How does an antibody grip a surface crowded with charges of both signs? The site on this target, a VRR-NUC domain-containing protein, is mostly helical, with arginines, lysines and glutamates surrounding a few nonpolar side chains. Covering it means displacing water from charged groups and compensating for that loss.

The target sequence is: MRESEIERRLAVSVKKMGGMAVKFTSPGLDGVPDRIVLLPGRKIAFVELKAPGKKPRPLQVKRMRQLKSLGFPVYVVDGVEQIGGVLDEICAT

The starting antibody Fv is: VH: EVQLVESGGGLVQPGRSLRLSCTASGFTFSDYPMDWVRQAPGKGLEWVAEIEPPDGYDHTEYAESVKGRFTISRDDSKSIVYLQMNSLRTEDTALYYCTREDYVDGKPGIYFYMDVWGKGTTVTVSS VL: DIQMTQSPSSVSASVGDRVTITCRASQSIDSFLNWYQQKPGKAPKLLIYKASSLYSGVPSRFSGSGSGTDFTLTISSLQPEDFASYFCQQDYDGPLTFGGGTKVEME

Co-folded model of the target and the binder:
């Protein structure tokens, strides 16, 4: 399954929960995660999407560590089967 | 009632352009992915293009046979999806259907299907 | 791209017959498979989604089975209105692809 199809399914699942999965872009900061997931109750996380078996690039790993150090949850999703568990964890925070 | 109505088909020479329109009614258009599917005379179904609901990004996908020549777009204020077809070839001759995708939440995830189809508009590319 | 191979390409049958149509994917698509019916001169209609789930309003004589690479559509007792073409379609990965179709026609 391509990354874009995983992203499409993530977006639908988030919307069904009453949230938003928005594309995250930062012209002044490279390697940011692909998406910000926003859920009701002030729940927020960053999500990096990858095709199955692909890993984040070194710069992306650095950005994810920076976001974690600020206290934000950060996830790598490389399979559609992971979406439910990731969203459940975000809701639990 | 949920309805999709295609228009803009016709007879054109190879290398020319056409713009197809699909007017949607009876549902919240901005919630749904939309597709174009074509069927050559006496042949099977061929998916052509997809456009996602608006989320601040242009999410489109194309069949390899039309990539670079066709552009799908949508105007959510008018509930219309378009297919701009440039550099038309004889093999593009087909009945072009507009479709709506819907989904069900199941394991291992979201399952998409095309639940509403228009009647189609005919494109004939001939010299 | 995921290729979908349907067989047979056509079948001649009589009212009351059991008809079986197969669809094979070039790679595993889990249960991400839909079936459509197309009557002559009409747009396709969704019959089955998620390999085996009947769409609303579809008669119970239609059933779907399979997962992975091999899928089957069965019509348990063919009715006059079931003479049509049938298409499988994978929903696993883009580009979306259809099988070549199976025409069910009167013997």
């Amino acid at each position: 399954m391509r990354e874009s199809e995983i992203e499409r399914r993530l977006a639908v699942s988030v919307k069904k929960m009453g949230g938003m999965a928005v594309k995250f872009t930062s012209p002044g900061l490279d390697g940011v995660p692909d998406r910000i997931v926003l859920l009701p109750g002030r729940k927020i996380a960053f999500v990096e999407l990858k095709a199955p078996g692909k890993k984040p690039r070194p710069l992306q790993v650095k950005r994810m560590r920076q976001l974690k150090s600020l206290g934000f949850p950060v996830y790598v999703v490389d399979g559609v089967e992971q979406i439910g568990g990731v969203l459940d964890e975000i809701c639990a925070t | 009632e949920v309805q999709l109505v295609e228009s803009g088909g016709g007879l054109v020479q190879p290398g020319r352009s056409l713009r197809l329109s699909c007017t949607a009614s009876g549902f919240t258009f901005s919630d749904y992915p939309m597709d174009w599917v074509r069927q050559a005379p006496g042949k099977g179904l061929e998916w052509v293009a997809e456009i996602e609901p608006p989320d601040g990004y242009d999410h489109t996908e194309y069949a390899e046979s039309v990539k670079g020549r066709f552009t799908i777009s949508r105007d959510d204020s008018k509930s219309i999806v378009y297919l701009q077809m440039n550099s038309l070839r004889t093999e593009d001759t087909a009945l072009y259907y507009c479709t709506r995708e819907d989904y069900v939440d199941g394991k291992p995830g979201i399952y998409f299907y095309m639940d509403v189809w228009g009647k189609g508009t005919t494109v004939t590319v001939s010299s | 791209d995921i290729q979908m191979t349907q067989s047979p390409s056509s079948v001649s049958a009589s009212v009351g017959d059991r008809v079986t149509i197969t669809c094979r994917a070039s790679q595993s698509i889990d249960s991400f498979l839909n079936w459509y019916q197309q009557k002559p001169g009409k747009a396709p209609k969704l019959l089955i989604y998620k390999a085996s789930s009947l769409y609303s309003g579809v008669p119970s004589r239609f059933s779907g089975s399979g997962s992975g690479t091999d899928f089957t559509l069965t019509i348990s007792s063919l009715q006059p209105e079931d003479f049509a073409s049938y298409f499988c379609q994978q929903d696993y990965d883009g580009p979306l692809t259809f099988g070549g179709g199976t025409k069910v026609e009167m013997e």

Residues are numbered sequentially along each chain. Structures and outcomes alike are computed rather than measured, with each effect taken from a comparison of predicted interfaces. Every mutant is made from, and judged against, the reference, meaning the best design so far.

What does heavy-chain I110L do in CDR-H3? The mutant is predicted to bind worse. Isoleucine rests against target R9 and V12, and its backbone hydrogen-bonds to that arginine. With leucine, no reliable pose emerges. The two are isomers, so side-chain shape probably matters here.

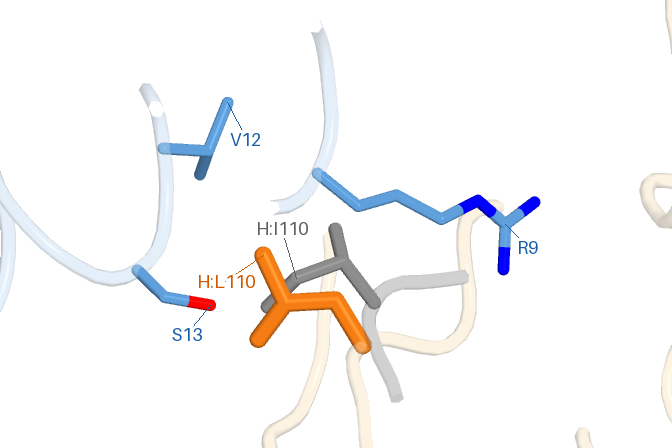
Heavy-chain I110L, with the old side chain in gray, the new in orange, and target R9, V12 and S13 in blue. Each close-up shows one of several predicted models, with close polar atoms joined by dashes; the discussion ignores those that don't recur across predictions.

How does heavy-chain E50W, in CDR-H2, fare? Predicted binding is worse. The glutamate forms a salt bridge with target R8 but also lies near the like-charged target E5. The mutant cannot be placed with confidence. Losing the bridge and adding a bulky ring plausibly outweigh any relief from repulsion.

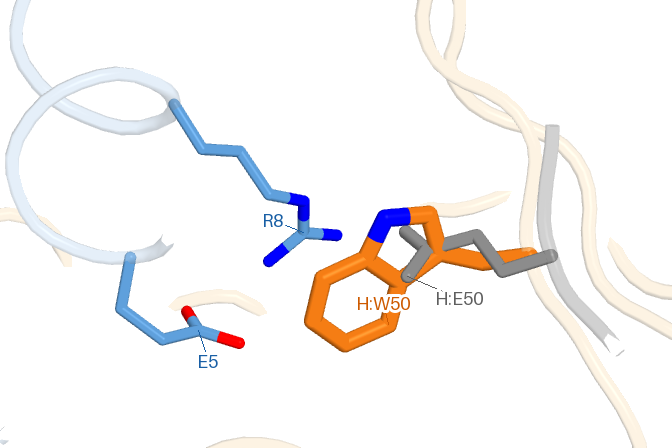
Heavy-chain E50W beside target E5 and R8.

What follows from heavy-chain G56V, in the same loop? This mutant is predicted to bind far better and becomes the reference. Glycine makes no consistent contact, whereas valine nestles against target A11, V12 and K15, probably burying a nonpolar patch. Next door, heavy-chain Y57 trades packing against target K23 for target E7 and R8, and hydrogen-bonds to the backbone of target S4. That shift may contribute too.

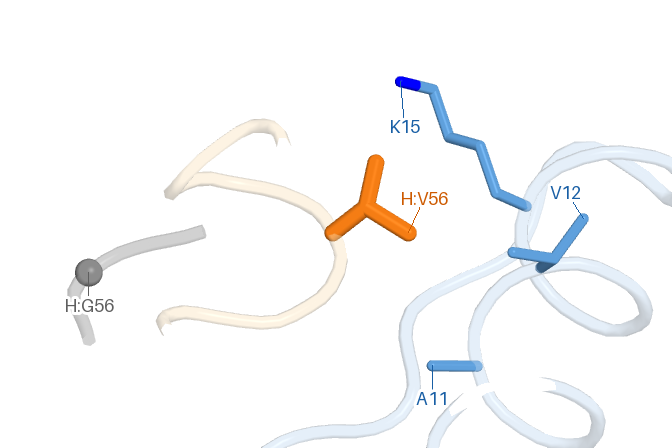
Heavy-chain G56V with target A11, V12 and K15, the old binder laid onto the new pose.

What is the effect of light-chain Y92L in CDR-L3? It is expected to bind worse. Both residues touch target M1, and the leucine even adds a backbone hydrogen bond to target R9, although heavy-chain E50 moves close to target E5. These contacts offer no clear explanation, but a flat ring may suit the methionine better.

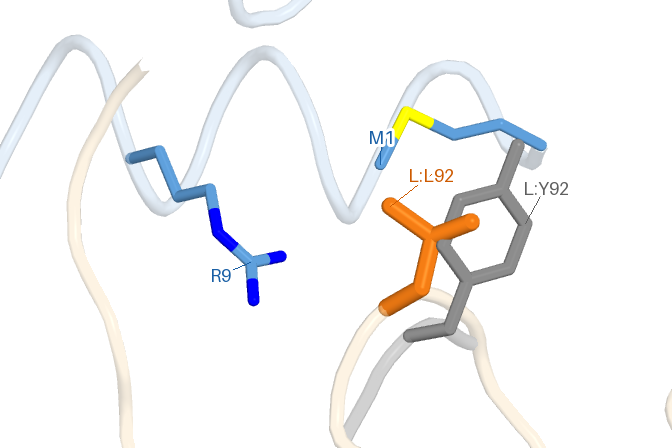
Light-chain Y92L near target M1 and R9.

And light-chain G94K, two positions along? Modelled binding is better, making this the new reference. Glycine uses its backbone to hydrogen-bond to target R2 and E5. Lysine keeps the first of those bonds, lies against both residues and forms a salt bridge with target E5. The new pairing and packing seem to outweigh the like charges brought together: the lysine near target R8, and heavy-chain E50 and E61 near target E5.

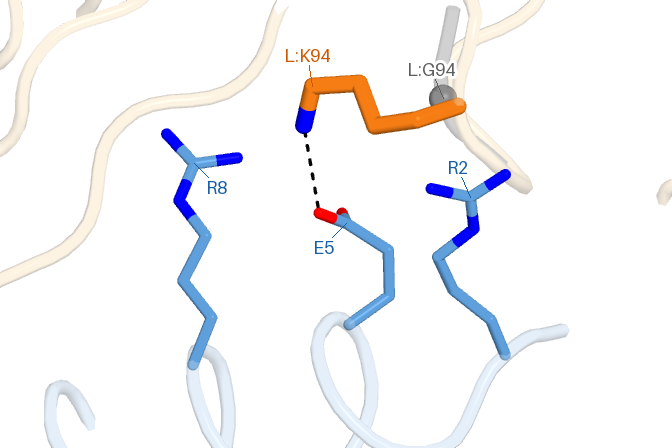
Light-chain G94K among target R2, E5 and R8.

What happens when heavy-chain E52T and Y57R are combined in CDR-H2? The pair is predicted to bind far worse. In the reference, the glutamate lies against target R8 in a salt bridge, while the tyrosine only grazes target R35. The mutant has no dependable pose. Removing an acid and adding a base near target arginines could both hurt, and their effects cannot be separated.

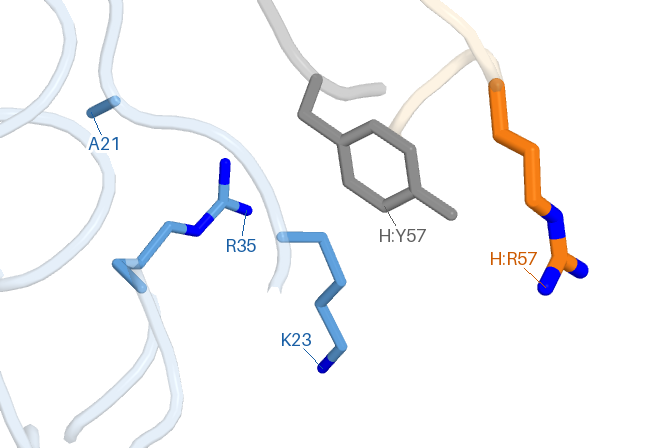
Heavy-chain Y57R with target A21, K23 and R35, the mutant laid onto the earlier design's pose.

How does CDR-H3 respond to heavy-chain F112N? Computed binding is far worse. Phenylalanine covers target R8, R9 and V12, but asparagine merely brushes the arginines. A small amide probably cannot replace a ring lying across valine and the arginines' hydrocarbon stems, and new CDR-H2 contacts with target K15 and R35 do not compensate.

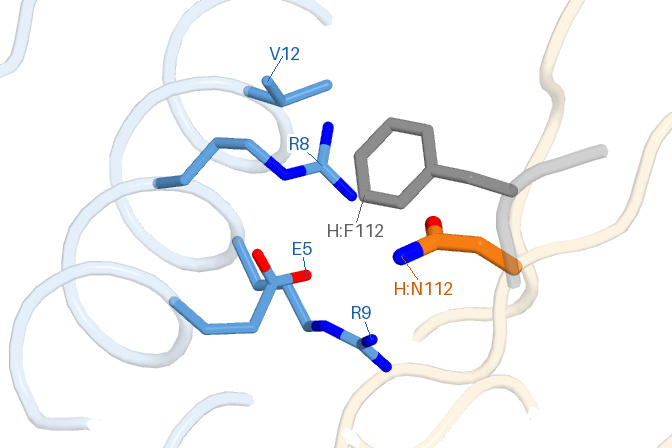
Heavy-chain F112N facing target E5, R8, R9 and V12.

What about an acid there, heavy-chain F112D? It too is predicted to bind far worse. Aspartate could in principle pair with target R8 or R9, yet no trustworthy pose results. Together with the asparagine mutant, this suggests that the position needs the ring's broad nonpolar surface more than a complementary charge.

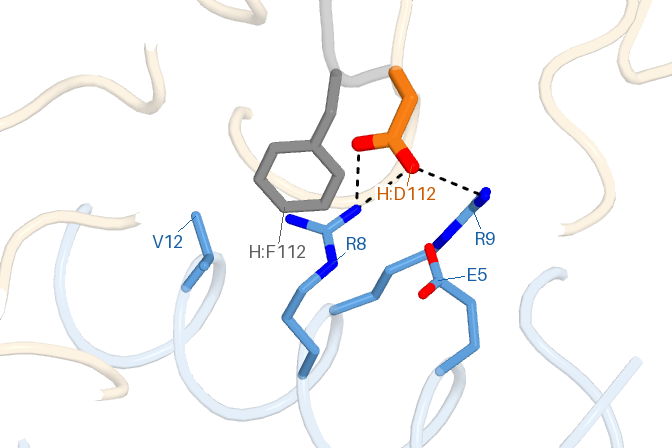
Heavy-chain F112D facing target E5, R8, R9 and V12.

What comes of pairing heavy-chain P53T in CDR-H2 with light-chain S31T in CDR-L1? The mutant is predicted to bind better, and both mutations join the reference. Neither position touches the target consistently, before or after, so direct contacts do not explain the gain. Heavy-chain P108 does newly reach target V80, perhaps through a loop adjustment, but neither mutation can be credited alone.

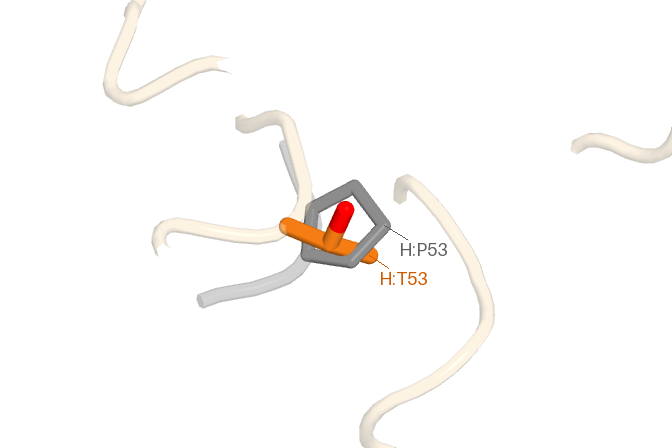
Heavy-chain P53T, with no target residue close enough to be drawn.

What does removing a hydroxyl through light-chain Y92F do? Predicted binding is about the same, and the reference keeps tyrosine. Either ring sits against target M1, which suggests that the ring matters and the hydroxyl adds little.

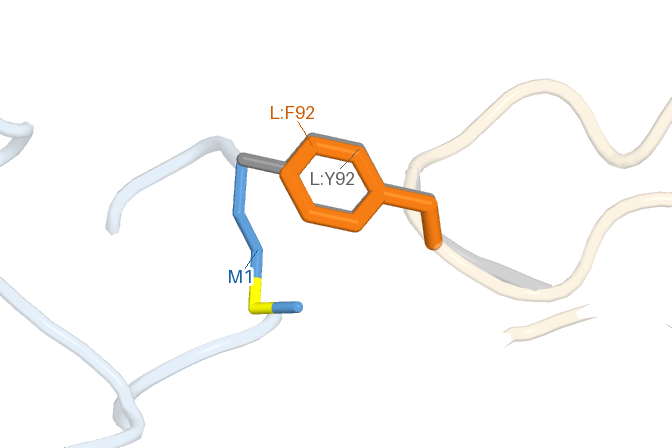
Light-chain Y92F next to target M1.

How does the same exchange play out as heavy-chain Y57F? Expected binding is essentially unchanged, so tyrosine stays. In the current reference, it hydrogen-bonds to target E7 and the backbone of target S4, and lies against target E7, R8, A11 and R35. Phenylalanine loses the bonds but retains the packing. Those bonds may only just repay the cost of taking the hydroxyl out of water.

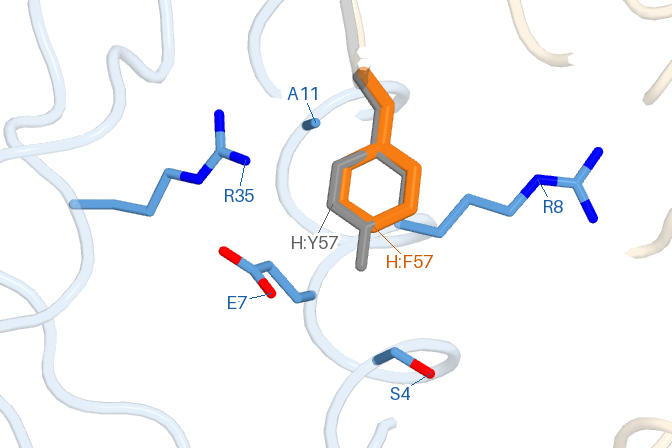
Heavy-chain Y57F among target S4, E7, R8, A11 and R35.

What if heavy-chain E101W, in CDR-H3, accompanies light-chain Y92F? The prediction is far worse binding. The glutamate's salt bridge to target R8 disappears and tryptophan finds no lasting contact, while the light-chain ring still meets target M1. Because light-chain Y92F alone is neutral, the heavy-chain mutation is the likely cause, through lost charge, added bulk or both.

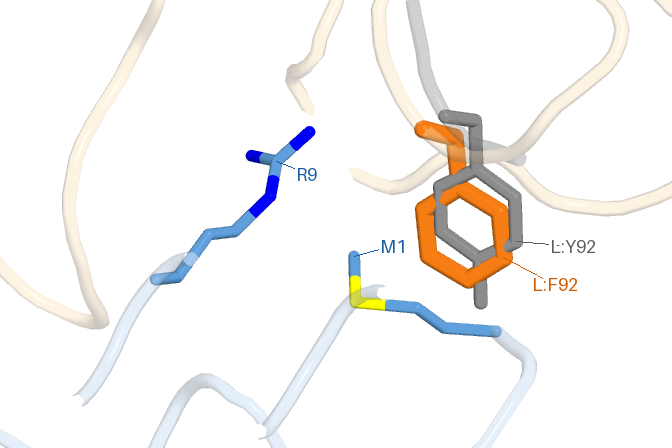
Light-chain Y92F with target M1 and R9.

Where does a larger side chain, heavy-chain I110W, lead? This mutant is modelled to bind far worse. Tryptophan keeps isoleucine's contacts with target R9 and V12, extends to target S13 and K16, and adds hydrogen bonds, so the contacts do not account for the loss. Given the leucine result, a close fit to isoleucine's shape is a reasonable inference.

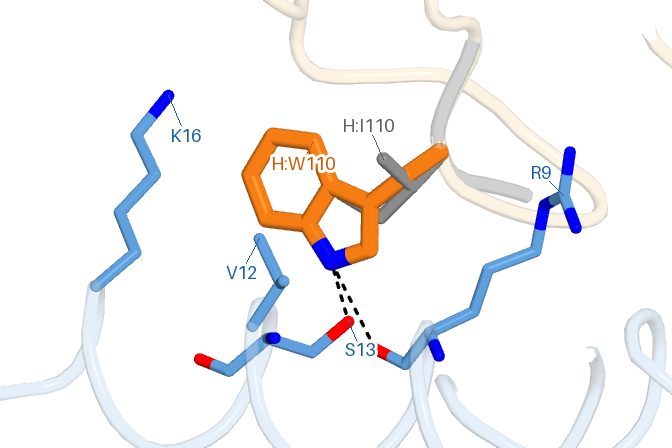
Heavy-chain I110W alongside target R9, V12, S13 and K16.

How do heavy-chain Y57E and F112W behave together? They make predicted binding far worse. The glutamate exchanges tyrosine's packing and hydrogen bonds for a salt bridge with target R35. The tryptophan still covers target R8 and V12 but loses target R9, and heavy-chain V56 leaves its patch. Lost packing probably outweighs the new bridge, though either mutation could be responsible.

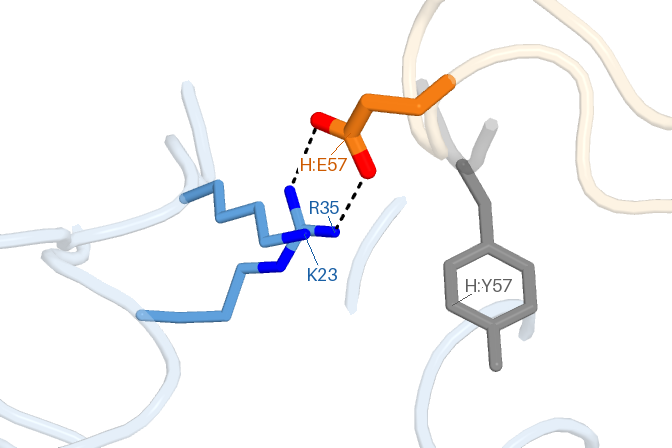
Heavy-chain Y57E with target K23 and R35, the old binder laid onto the new pose.

What does light-chain Y92V bring? It is predicted to bind worse. Valine still touches target M1, but light-chain K94 no longer rests against target R2. As with leucine, nonpolar character alone seems insufficient, and an aromatic ring may also help position the loop.

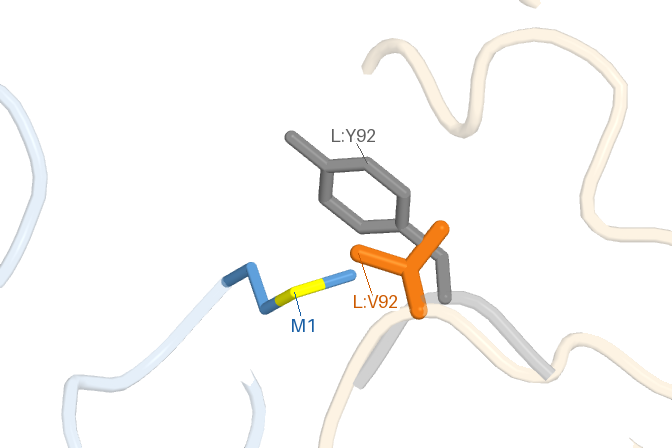
Light-chain Y92V next to target M1.

The best design overall carries heavy-chain P53T and G56V with light-chain S31T and G94K, and is predicted to bind far better than the start.

Its sequence is: VH: EVQLVESGGGLVQPGRSLRLSCTASGFTFSDYPMDWVRQAPGKGLEWVAEIETPDVYDHTEYAESVKGRFTISRDDSKSIVYLQMNSLRTEDTALYYCTREDYVDGKPGIYFYMDVWGKGTTVTVSS VL: DIQMTQSPSSVSASVGDRVTITCRASQSIDTFLNWYQQKPGKAPKLLIYKASSLYSGVPSRFSGSGSGTDFTLTISSLQPEDFASYFCQQDYDKPLTFGGGTKVEME

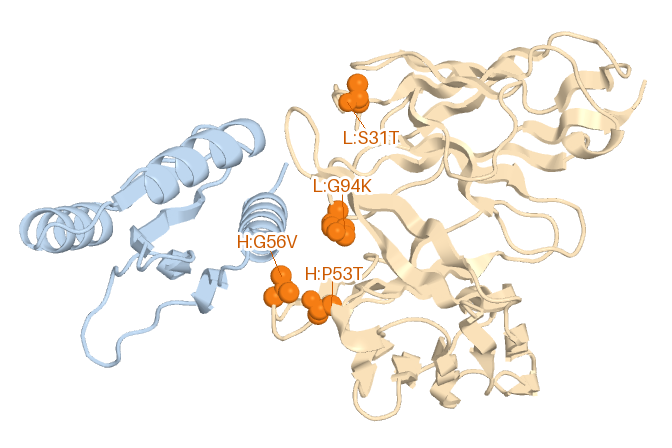
The final complex, with the target in pale blue, the binder in pale orange and side chains that differ from the start as orange spheres.

For this target, the predictions favor matched charges around closely fitted nonpolar side chains. Heavy-chain E50, E52 and E101 supply acids for target R8, light-chain D91 pairs with target R9, and light-chain K94 offers a base to target E5. Around target V12, the preferred packing comes from valine at heavy-chain 56, isoleucine at heavy-chain 110 and phenylalanine at heavy-chain 112. Tyrosine and phenylalanine serve about equally at heavy-chain 57 and light-chain 92.

The predictions argue against trading the acids around target R8 for tryptophan, placing small polar residues at heavy-chain 112, reshaping heavy-chain I110, or removing the ring at light-chain 92, even when the replacement makes additional contacts.